An antibody Fv against a phage integrase family recombinase

The starting design is an antibody Fv that sits across helix, strand and loop residues of a site-specific recombinase of the phage integrase family, from Actinomycetes. All structures and binding effects here are computed predictions, and none comes from an experiment.

Target sequence: MRLMVRMAAELGMRRGEVARAHTRDLVRDLAGWSLVVHGKGGKTRVIPLPHSLADELLDHDPGFFFPGADHGHLSPAWVGKLVGRALPEGVTMHALRHAFASTGFARTRNLVAVQRALGHASPSTTLRYILVPDDDVREVVEAIA

Starting design: VH: QVQLQESGPGLVKPSETLSLTCTVSGFSVTEKGFHWVRQAPGKGLEWLGVISYDGGTEYNTPFTSRLTISVDTSKNQFSLKLSSVTAADTAVYYCARLPVYRGSHWGQGTLVTVSS VL: EIVLTQSPDFQSVTPKEKVTITCRASQSVGARLHWYQQKPDQSPKLLIKHVDELESGIPSRFSGSGSGTDFTLTINSLEAEDAATYYCQQSYSELPTFGQGTKLEIK

Predicted structure:
């Protein structure tokens, strides 16, 4: 339960992506541990893990993180329901993904990195989640002058 | 601190059922999966099976017809039953938590001898 | 099933020598390969996790390396207390498996 919320909030994952997550998707590189996220249409992306979340995921027994009857894991709909029950009234799993995108852009100013973390095929989809501050536009204009 | 302790009879007659219990402290059997591993005298480690936190079990292929792993959540224990034993089942039996990130945890092991 | 094959099965070694033990997996296990030490009448003791991460309290003379299918445990300057049997273990699949073991004896 708490792990579902952390994956949605800290990694920006969709309910289907959380539902399908498996311990074999944990991979290590020189910078640390990452999760391979299996998105819509068989598309994948790799999201670096925060240290404390990596610790929790690595402590999990081999298998799906959320086992169930839907091809071995919980259904996406059931994940959404369980996460909704664990959140404050009025807060949904979609709101966590939106907050991830908005906060991630606000803190990094890197639209492409946010797009990659969310698994969007086009930057325009990511832009629907965030507002580019006027200060950033000014910085571009002033850099040319 | 995590501790695992095996208990059960050290002698079992051929064709009978070997029954062992592992008492767990420091983890809840409802939150973590736990494993049985055995080692015949002078031989290597053989994984027997696991009971997951949701009560699901997975058994090593040679044992699927003879092995049952179960949990007693009220006592924070899990158990192994191996039916129709022979001398080949003589071994030290370990209960363990195999995921290693926060350290590996093994019981001390208990020798079970299958003999008339 | 992922089969782990260790080499050698047995080695008699002089103290202070460097010892190398290999583990080969029948398919890639990524970084999910661990090393255990087991002394007579004791439970297995974790030495190295995830290929090369030394477990707390384990002497620095132990190290691990490798990736994918080929892995190595190295004991740099063997001590008498290192006489034991060593096992590799993979946690990549839902069916964990162990290597057959490598027994080290002091000459």
């Amino acid at each position: 339960m708490r792990l579902m919320v952390r994956m949605a909030a800290e990694l920006g994952m969709r309910r289907g992506e959380v539902a399908r997550a498996h311990t074999r998707d944990l991979v290590r590189d020189l910078a640390g541990w990452s999760l391979v996220v299996h998105g819509k249409g068989g598309k994948t992306r790799v999201i670096p893990l925060p240290h404390s979340l990596a610790d929790e995921l690595l402590d999990h027994d081999p298998g799906f993180f959320f086992p169930g009857a839907d091809h071995g894991h919980l259904s996406p709909a059931w994940v959404g329901k369980l996460v909704g029950r664990a959140l404050p009234e009025g807060v949904t799993m979609h709101a966590l993904r939106h907050a991830f995108a908005s906060t991630g852009f606000a803190r990094t100013r890197n639209l492409v990195a946010v797009q990659r973390a969310l698994g969007h095929a086009s930057p325009s989809t990511t832009l629907r989640y965030i507002l580019v501050p006027d200060d950033d536009v000014r910085e571009v204009v002033e850099a040319i002058a | 601190q995590v501790q695992l302790q095996e208990s059960g009879p050290g002698l079992v007659k051929p064709s009978e059922t070997l029954s062992l219990t592992c008492t767990v402290s420091g983890f809840s059997v409802t939150e973590k999966g736990f494993h049985w591993v055995r080692q015949a005298p002078g031989k290597g480690l053989e994984w027997l099976g696991v009971i997951s936190y949701d009560g699901g079990t997975e058994y090593n292929t040679p044992f699927t017809s003879r092995l049952t792993i179960s949990v007693d959540t009220s006592k924070n224990q899990f158990s192994l039953k191996l039916s129709s034993v022979t001398a080949a089942d003589t071994a030290v039996y370990y209960c363990a938590r195999l995921p290693v990130y926060r350290g590996s945890h093994w019981g001390q092991g208990t020798l079970v001898t299958v003999s008339s | 099933e992922i089969v782990l094959t260790q080499s050698p099965d047995f080695q008699s070694v002089t103290p202070k020598e460097k010892v190398t033990i290999t583990c080969r997996a029948s398919q890639s296990v990524g970084a999910r390969l661990h090393w255990y030490q087991q002394k007579p009448d004791q439970s297995p003791k974790l030495l190295i996790k995830h290929v090369d991460e030394l477990e707390s309290g384990i002497p620095s003379r132990f190290s691990g390396s490798g990736s994918g299918t080929d892995f190595t445990l190295t004991i740099n300057s063997l001590e008498a207390e290192d006489a034991a049997t060593y096992y590799c273990q993979q946690s990549y699949s839902e069916l964990p498996t162990f290597g057959q073991g490598t027994k080290l004896e002091i000459k």

Numbering runs sequentially along each chain. The heavy chain faces an acidic stretch of the target made up of Asp55, Asp59 and Asp61, with Leu58 among them. The light chain covers target Arg24, Arg28 and Trp33 and reaches the loop residues His22, Pro62 and Gly63. Each mutant is made from, and compared with, the working design, meaning the best one so far.

Problem: What does heavy K32D + light Y92K, in CDR-H1 and CDR-L3, do to the starting design?

Solution: Predicted binding is far weaker, and neither edit is kept. Heavy Lys32 forms a salt bridge with target Asp59, and light Tyr92 rests against target Arg24. The mutant cannot be placed reliably on the target. Each edit would bring like charges together, so repulsion is plausible, but their effects cannot be separated.

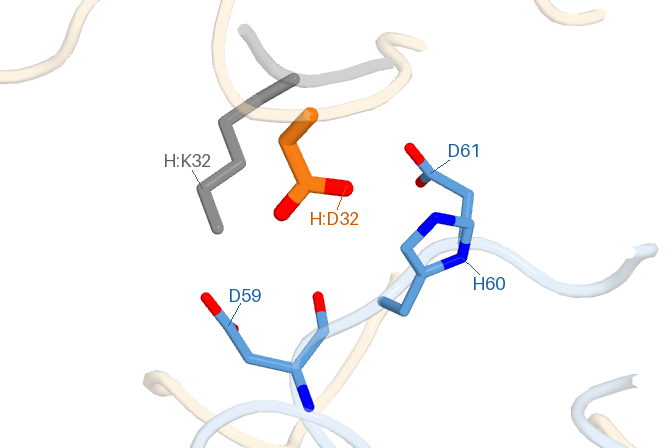
Heavy K32D is laid onto the earlier pose near target Asp59, His60 and Asp61, with the old side chain gray, the new one orange and target residues blue. These views use one predicted model apiece and draw its polar contacts as dashes; only those that persist from model to model count as bonds in the text.

Problem: How does light D52L, an acid replaced by leucine in CDR-L2, fare?

Solution: It weakens predicted binding and is dropped. Light Asp52 pairs with target Arg28, whereas the leucine mutant has no dependable modelled position. A hydrophobic side chain may be poorly suited to this charged neighborhood.

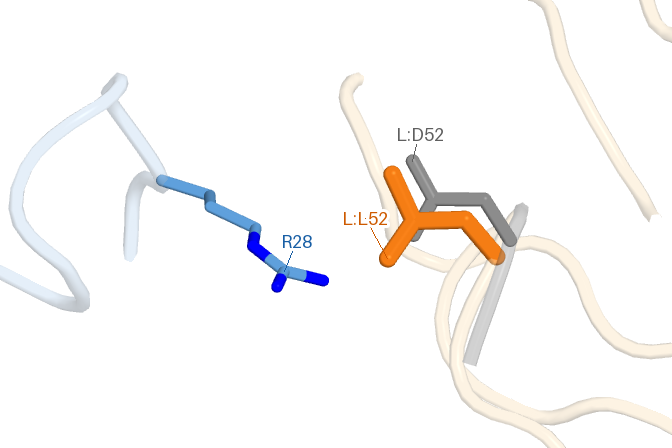
Light D52L is shown with target Arg28.

Problem: What follows from light R32M in CDR-L1?

Solution: Predicted binding is stronger, and this becomes the working design. Light Arg32 lies against target Trp33. Methionine keeps that contact and adds target Leu26, although light Glu94 stops packing against target His22. A flexible, uncharged side chain probably suits the hydrophobic leucine and tryptophan better than arginine does.

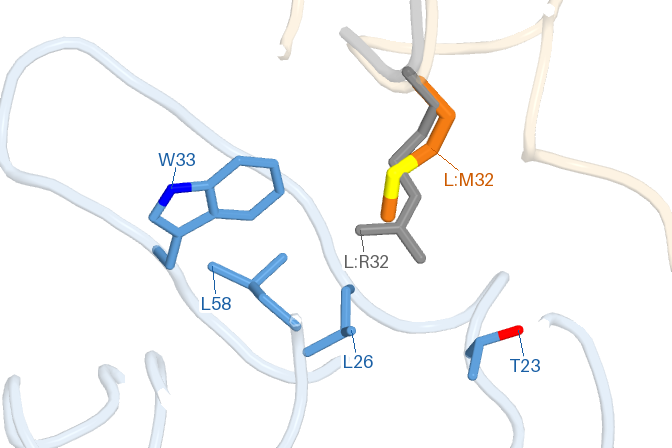
Light R32M is shown with target Thr23, Leu26, Trp33 and Leu58.

Problem: Heavy Y101G removes an aromatic side chain from CDR-H3. What happens?

Solution: Predicted binding is about the same, so tyrosine stays. Heavy Tyr101 hydrogen bonds to target Asp55 and lies against Asp55, Leu58 and Asp59. Glycine gives these up, but it and heavy Arg102 each gain a backbone hydrogen bond to target Asp59. Light Ala31 also meets target Trp33, and light Met32 meets target Leu58. These gains may offset the missing ring.

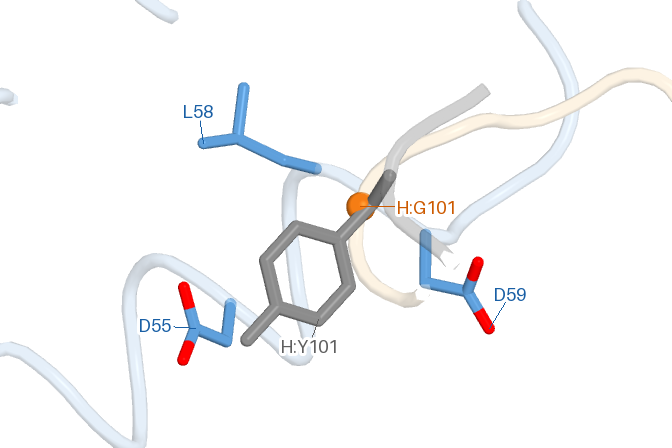
Heavy Y101G is shown with target Asp55, Leu58 and Asp59.

Problem: What is the effect of light E53A in CDR-L2?

Solution: Predicted binding holds roughly level, and the edit is not adopted. Light Glu53 forms a salt bridge with target Arg28, while alanine makes no lasting contact. That bridge seems dispensable, perhaps because light Asp52 also pairs with the arginine.

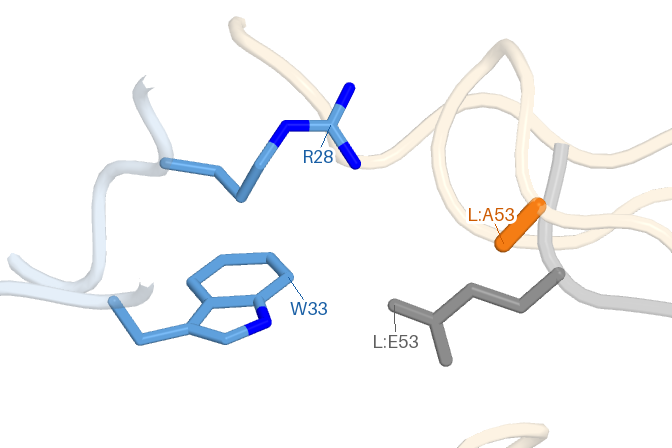
Light E53A is shown with target Arg28 and Trp33.

Problem: Where does light P96I, in CDR-L3, leave the design?

Solution: It strengthens predicted binding and joins the working design. Light Pro96 has no persistent contact with the target, but isoleucine reaches target Pro62. The gain probably comes from setting a branched hydrophobic side chain against that nonpolar ring.

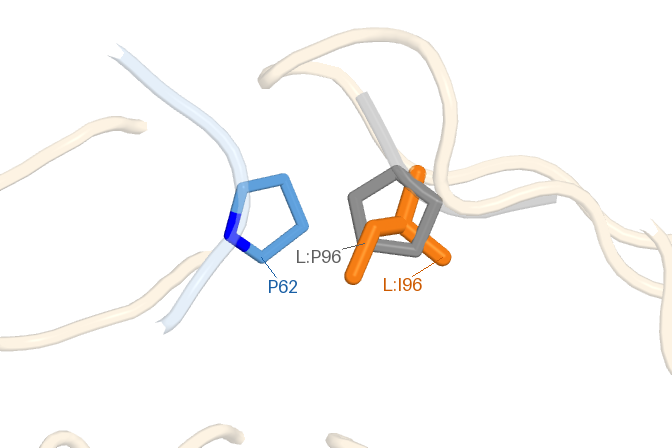
Light P96I is shown with target Pro62.

Problem: What does heavy P99G do in CDR-H3?

Solution: Weaker binding is predicted, so proline remains. Heavy Pro99 sits against target Asp61, whereas glycine only grazes Asp59 and Asp61. A new contact between light His50 and target Leu58 does not make up the difference. Lost packing and a looser loop could both contribute.

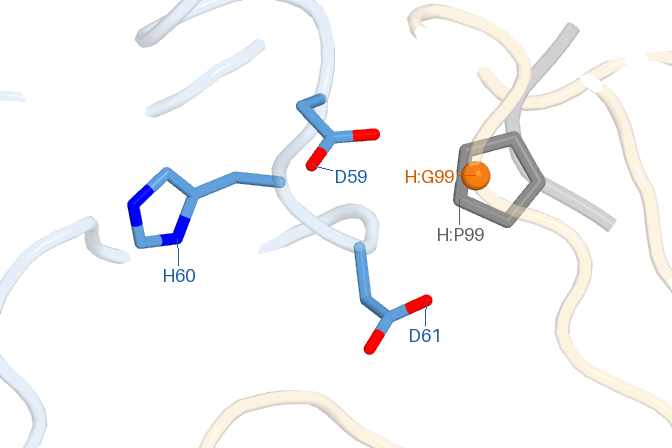
Heavy P99G is shown with target Asp59, His60 and Asp61.

Problem: How does heavy H35D + heavy R97E, in CDR-H1 and CDR-H3, compare?

Solution: Predicted binding becomes far weaker, and both edits are discarded. In the working design, heavy His35 hydrogen bonds to target Asp61. Heavy Arg97 forms salt bridges with target Asp59 and Asp61 and hydrogen bonds to the Asp59 backbone. No trustworthy arrangement emerges for the mutant. Acids facing acids probably repel, though neither edit can be blamed individually.

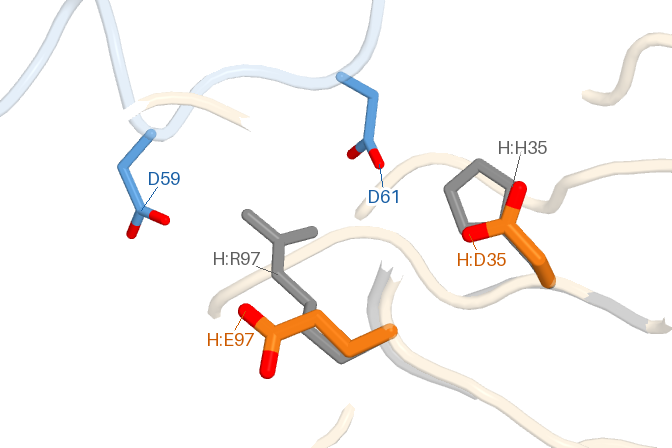
Heavy H35D + heavy R97E is laid onto the earlier pose near target Asp59 and Asp61.

Problem: Light D52E lengthens an acidic side chain in CDR-L2. What is the result?

Solution: There is little change in predicted binding, and aspartate stays. The salt bridge from light Asp52 to target Arg28 disappears, and glutamate holds no steady contact. Loss of that bridge alone therefore seems not to explain the leucine result. Charge or polarity here may matter more than the specific pairing.

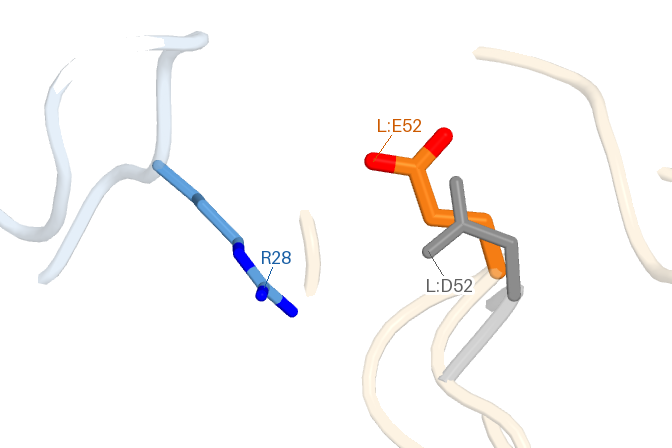
Light D52E is shown with target Arg28.

Problem: What comes of heavy Y101Q + light H50Y, in CDR-H3 and CDR-L2?

Solution: The pair gives stronger predicted binding, and both edits are carried forward. Heavy Gln101 preserves tyrosine's hydrogen bond to target Asp55 and its packing against Asp55, Leu58 and Asp59. Light Tyr50 preserves histidine's backbone hydrogen bond to target Arg28 and contact with Trp33, and adds Leu58. Elsewhere, heavy Pro99 meets target Asp59 and heavy Arg102 gains a salt bridge with target Asp55, while light Glu53 loses its bridge to target Arg28. A closer fit along the target helix may be responsible, but this mutant alone cannot assign credit.

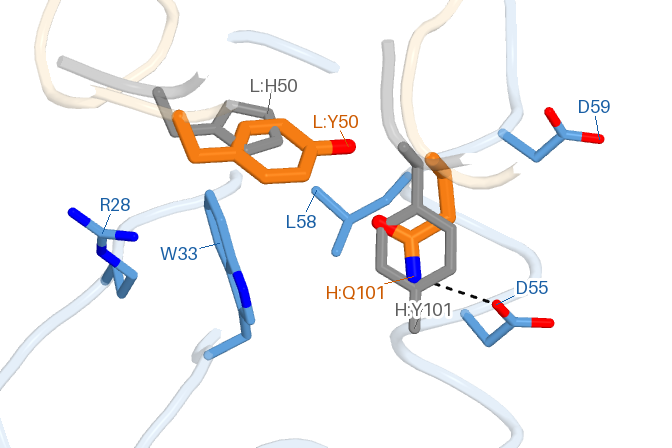
Heavy Y101Q + light H50Y is shown with target Arg28, Trp33, Asp55, Leu58 and Asp59.

Problem: What if light Y50H returns histidine to CDR-L2?

Solution: Predicted binding is essentially unchanged, and the working design retains light Tyr50. Histidine keeps the contacts with target Arg28 and Trp33 but misses Leu58. That contact appears to add little, suggesting that heavy Gln101 supplies much of the preceding gain.

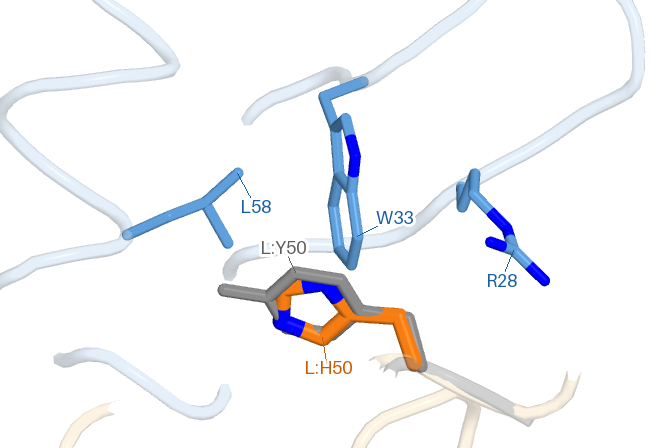
Light Y50H is shown with target Arg28, Trp33 and Leu58.

Problem: How does the combination heavy P99G + light Y50H behave?

Solution: Its predicted binding is weaker, and it is set aside. Heavy Pro99 presses against target Asp59 and Asp61, while glycine merely brushes Asp59. Light His50 again misses target Leu58. Heavy Tyr53 loses its contacts with target Phe65 and Pro67, and heavy Arg97 loses its hydrogen bond to the target Asp59 backbone, although light Glu53 regains its bridge to target Arg28. Since light Y50H alone changes little, glycine is the likely cause, perhaps because proline helps position neighboring residues.

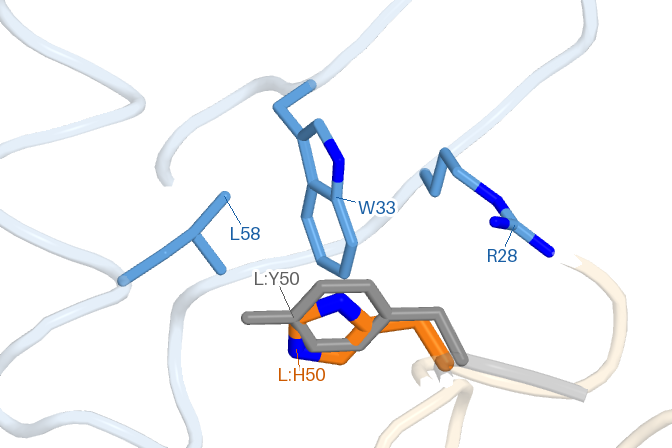
The light Y50H edit of this pair is shown with target Arg28, Trp33 and Leu58.

Problem: What happens with heavy R97G in CDR-H3?

Solution: The mutant is predicted to bind more weakly, so arginine stays. Glycine replaces neither the salt bridges to target Asp59 and Asp61 nor the hydrogen bond to the Asp59 backbone. Heavy Arg102 also loses its bridge to target Asp55. New contacts link heavy Pro99 to target His60, light Tyr50 to the target Leu58 backbone, and light Glu53 to target Arg28. Apparently they cannot replace a positive side chain that engages both aspartates.

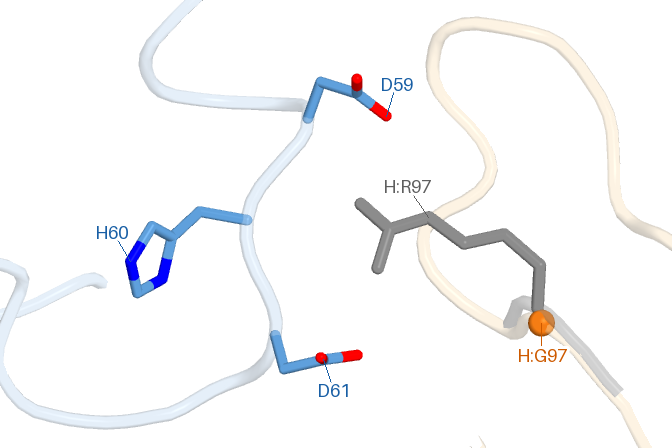
Heavy R97G is shown with target Asp59, His60 and Asp61.

Problem: What is the effect of heavy K32H + heavy Y53R, in CDR-H1 and CDR-H2?

Solution: Predicted binding stays about level, and neither edit is adopted. Heavy Lys32 forms a salt bridge with target Asp59, which histidine scarcely reaches. Heavy Tyr53 rests on target His60 and Pro67 and hydrogen bonds to the Phe65 backbone, whereas arginine only skims Asp59 and His60. The bridges from heavy Arg97 to target Asp61 and from heavy Arg102 to target Asp55 also disappear. The contacts do not explain why these losses cost so little.

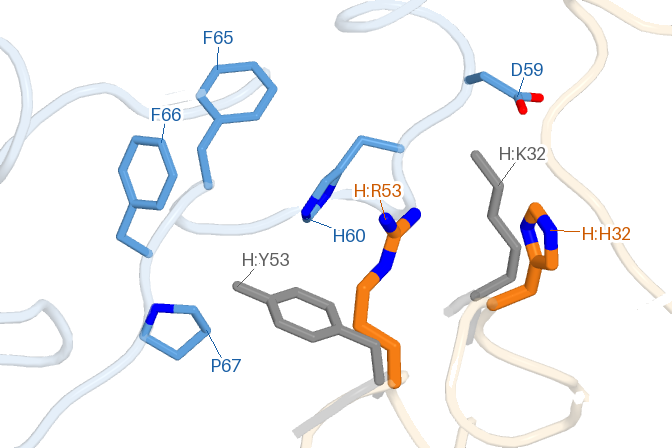
Heavy K32H + heavy Y53R is shown with target Asp59, His60, Phe65, Phe66 and Pro67.

The best design overall carries heavy Y101Q + light R32M + light H50Y + light P96I. Its predicted binding is far stronger than that of the starting design, and its interface is modelled with confidence.

Final design: VH: QVQLQESGPGLVKPSETLSLTCTVSGFSVTEKGFHWVRQAPGKGLEWLGVISYDGGTEYNTPFTSRLTISVDTSKNQFSLKLSSVTAADTAVYYCARLPVQRGSHWGQGTLVTVSS VL: EIVLTQSPDFQSVTPKEKVTITCRASQSVGAMLHWYQQKPDQSPKLLIKYVDELESGIPSRFSGSGSGTDFTLTINSLEAEDAATYYCQQSYSELITFGQGTKLEIK

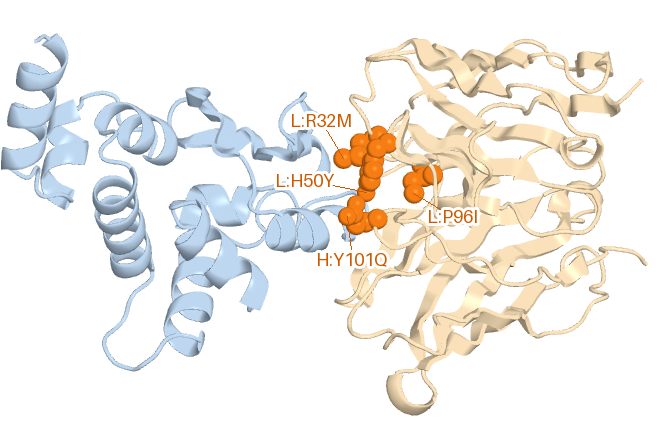
The whole final complex is shown with the target pale blue, the binder pale orange and the side chains that differ from the start as orange spheres.

What, then, does this target want? Against target Asp55, Asp59 and Asp61, the predictions favor positive and neutral polar side chains, especially arginine at heavy 97 and probably glutamine at heavy 101, with a rigid proline at heavy 99. Heavy Lys32, His35 and Arg102 also engage this patch, though none is tested alone. On the light chain, they favor hydrophobic side chains at positions 32 and 96: methionine against target Leu26 and Trp33, and isoleucine against target Pro62. Near target Arg28, light 52 accepts either acid, light 50 accepts tyrosine or histidine, and light 53 tolerates alanine.

The predictions disfavor glycine at heavy 97 or 99 and leucine at light 52. Most of all, they disfavor the paired edits that set like charges face to face, both of which bring binder acids up against the target's aspartates.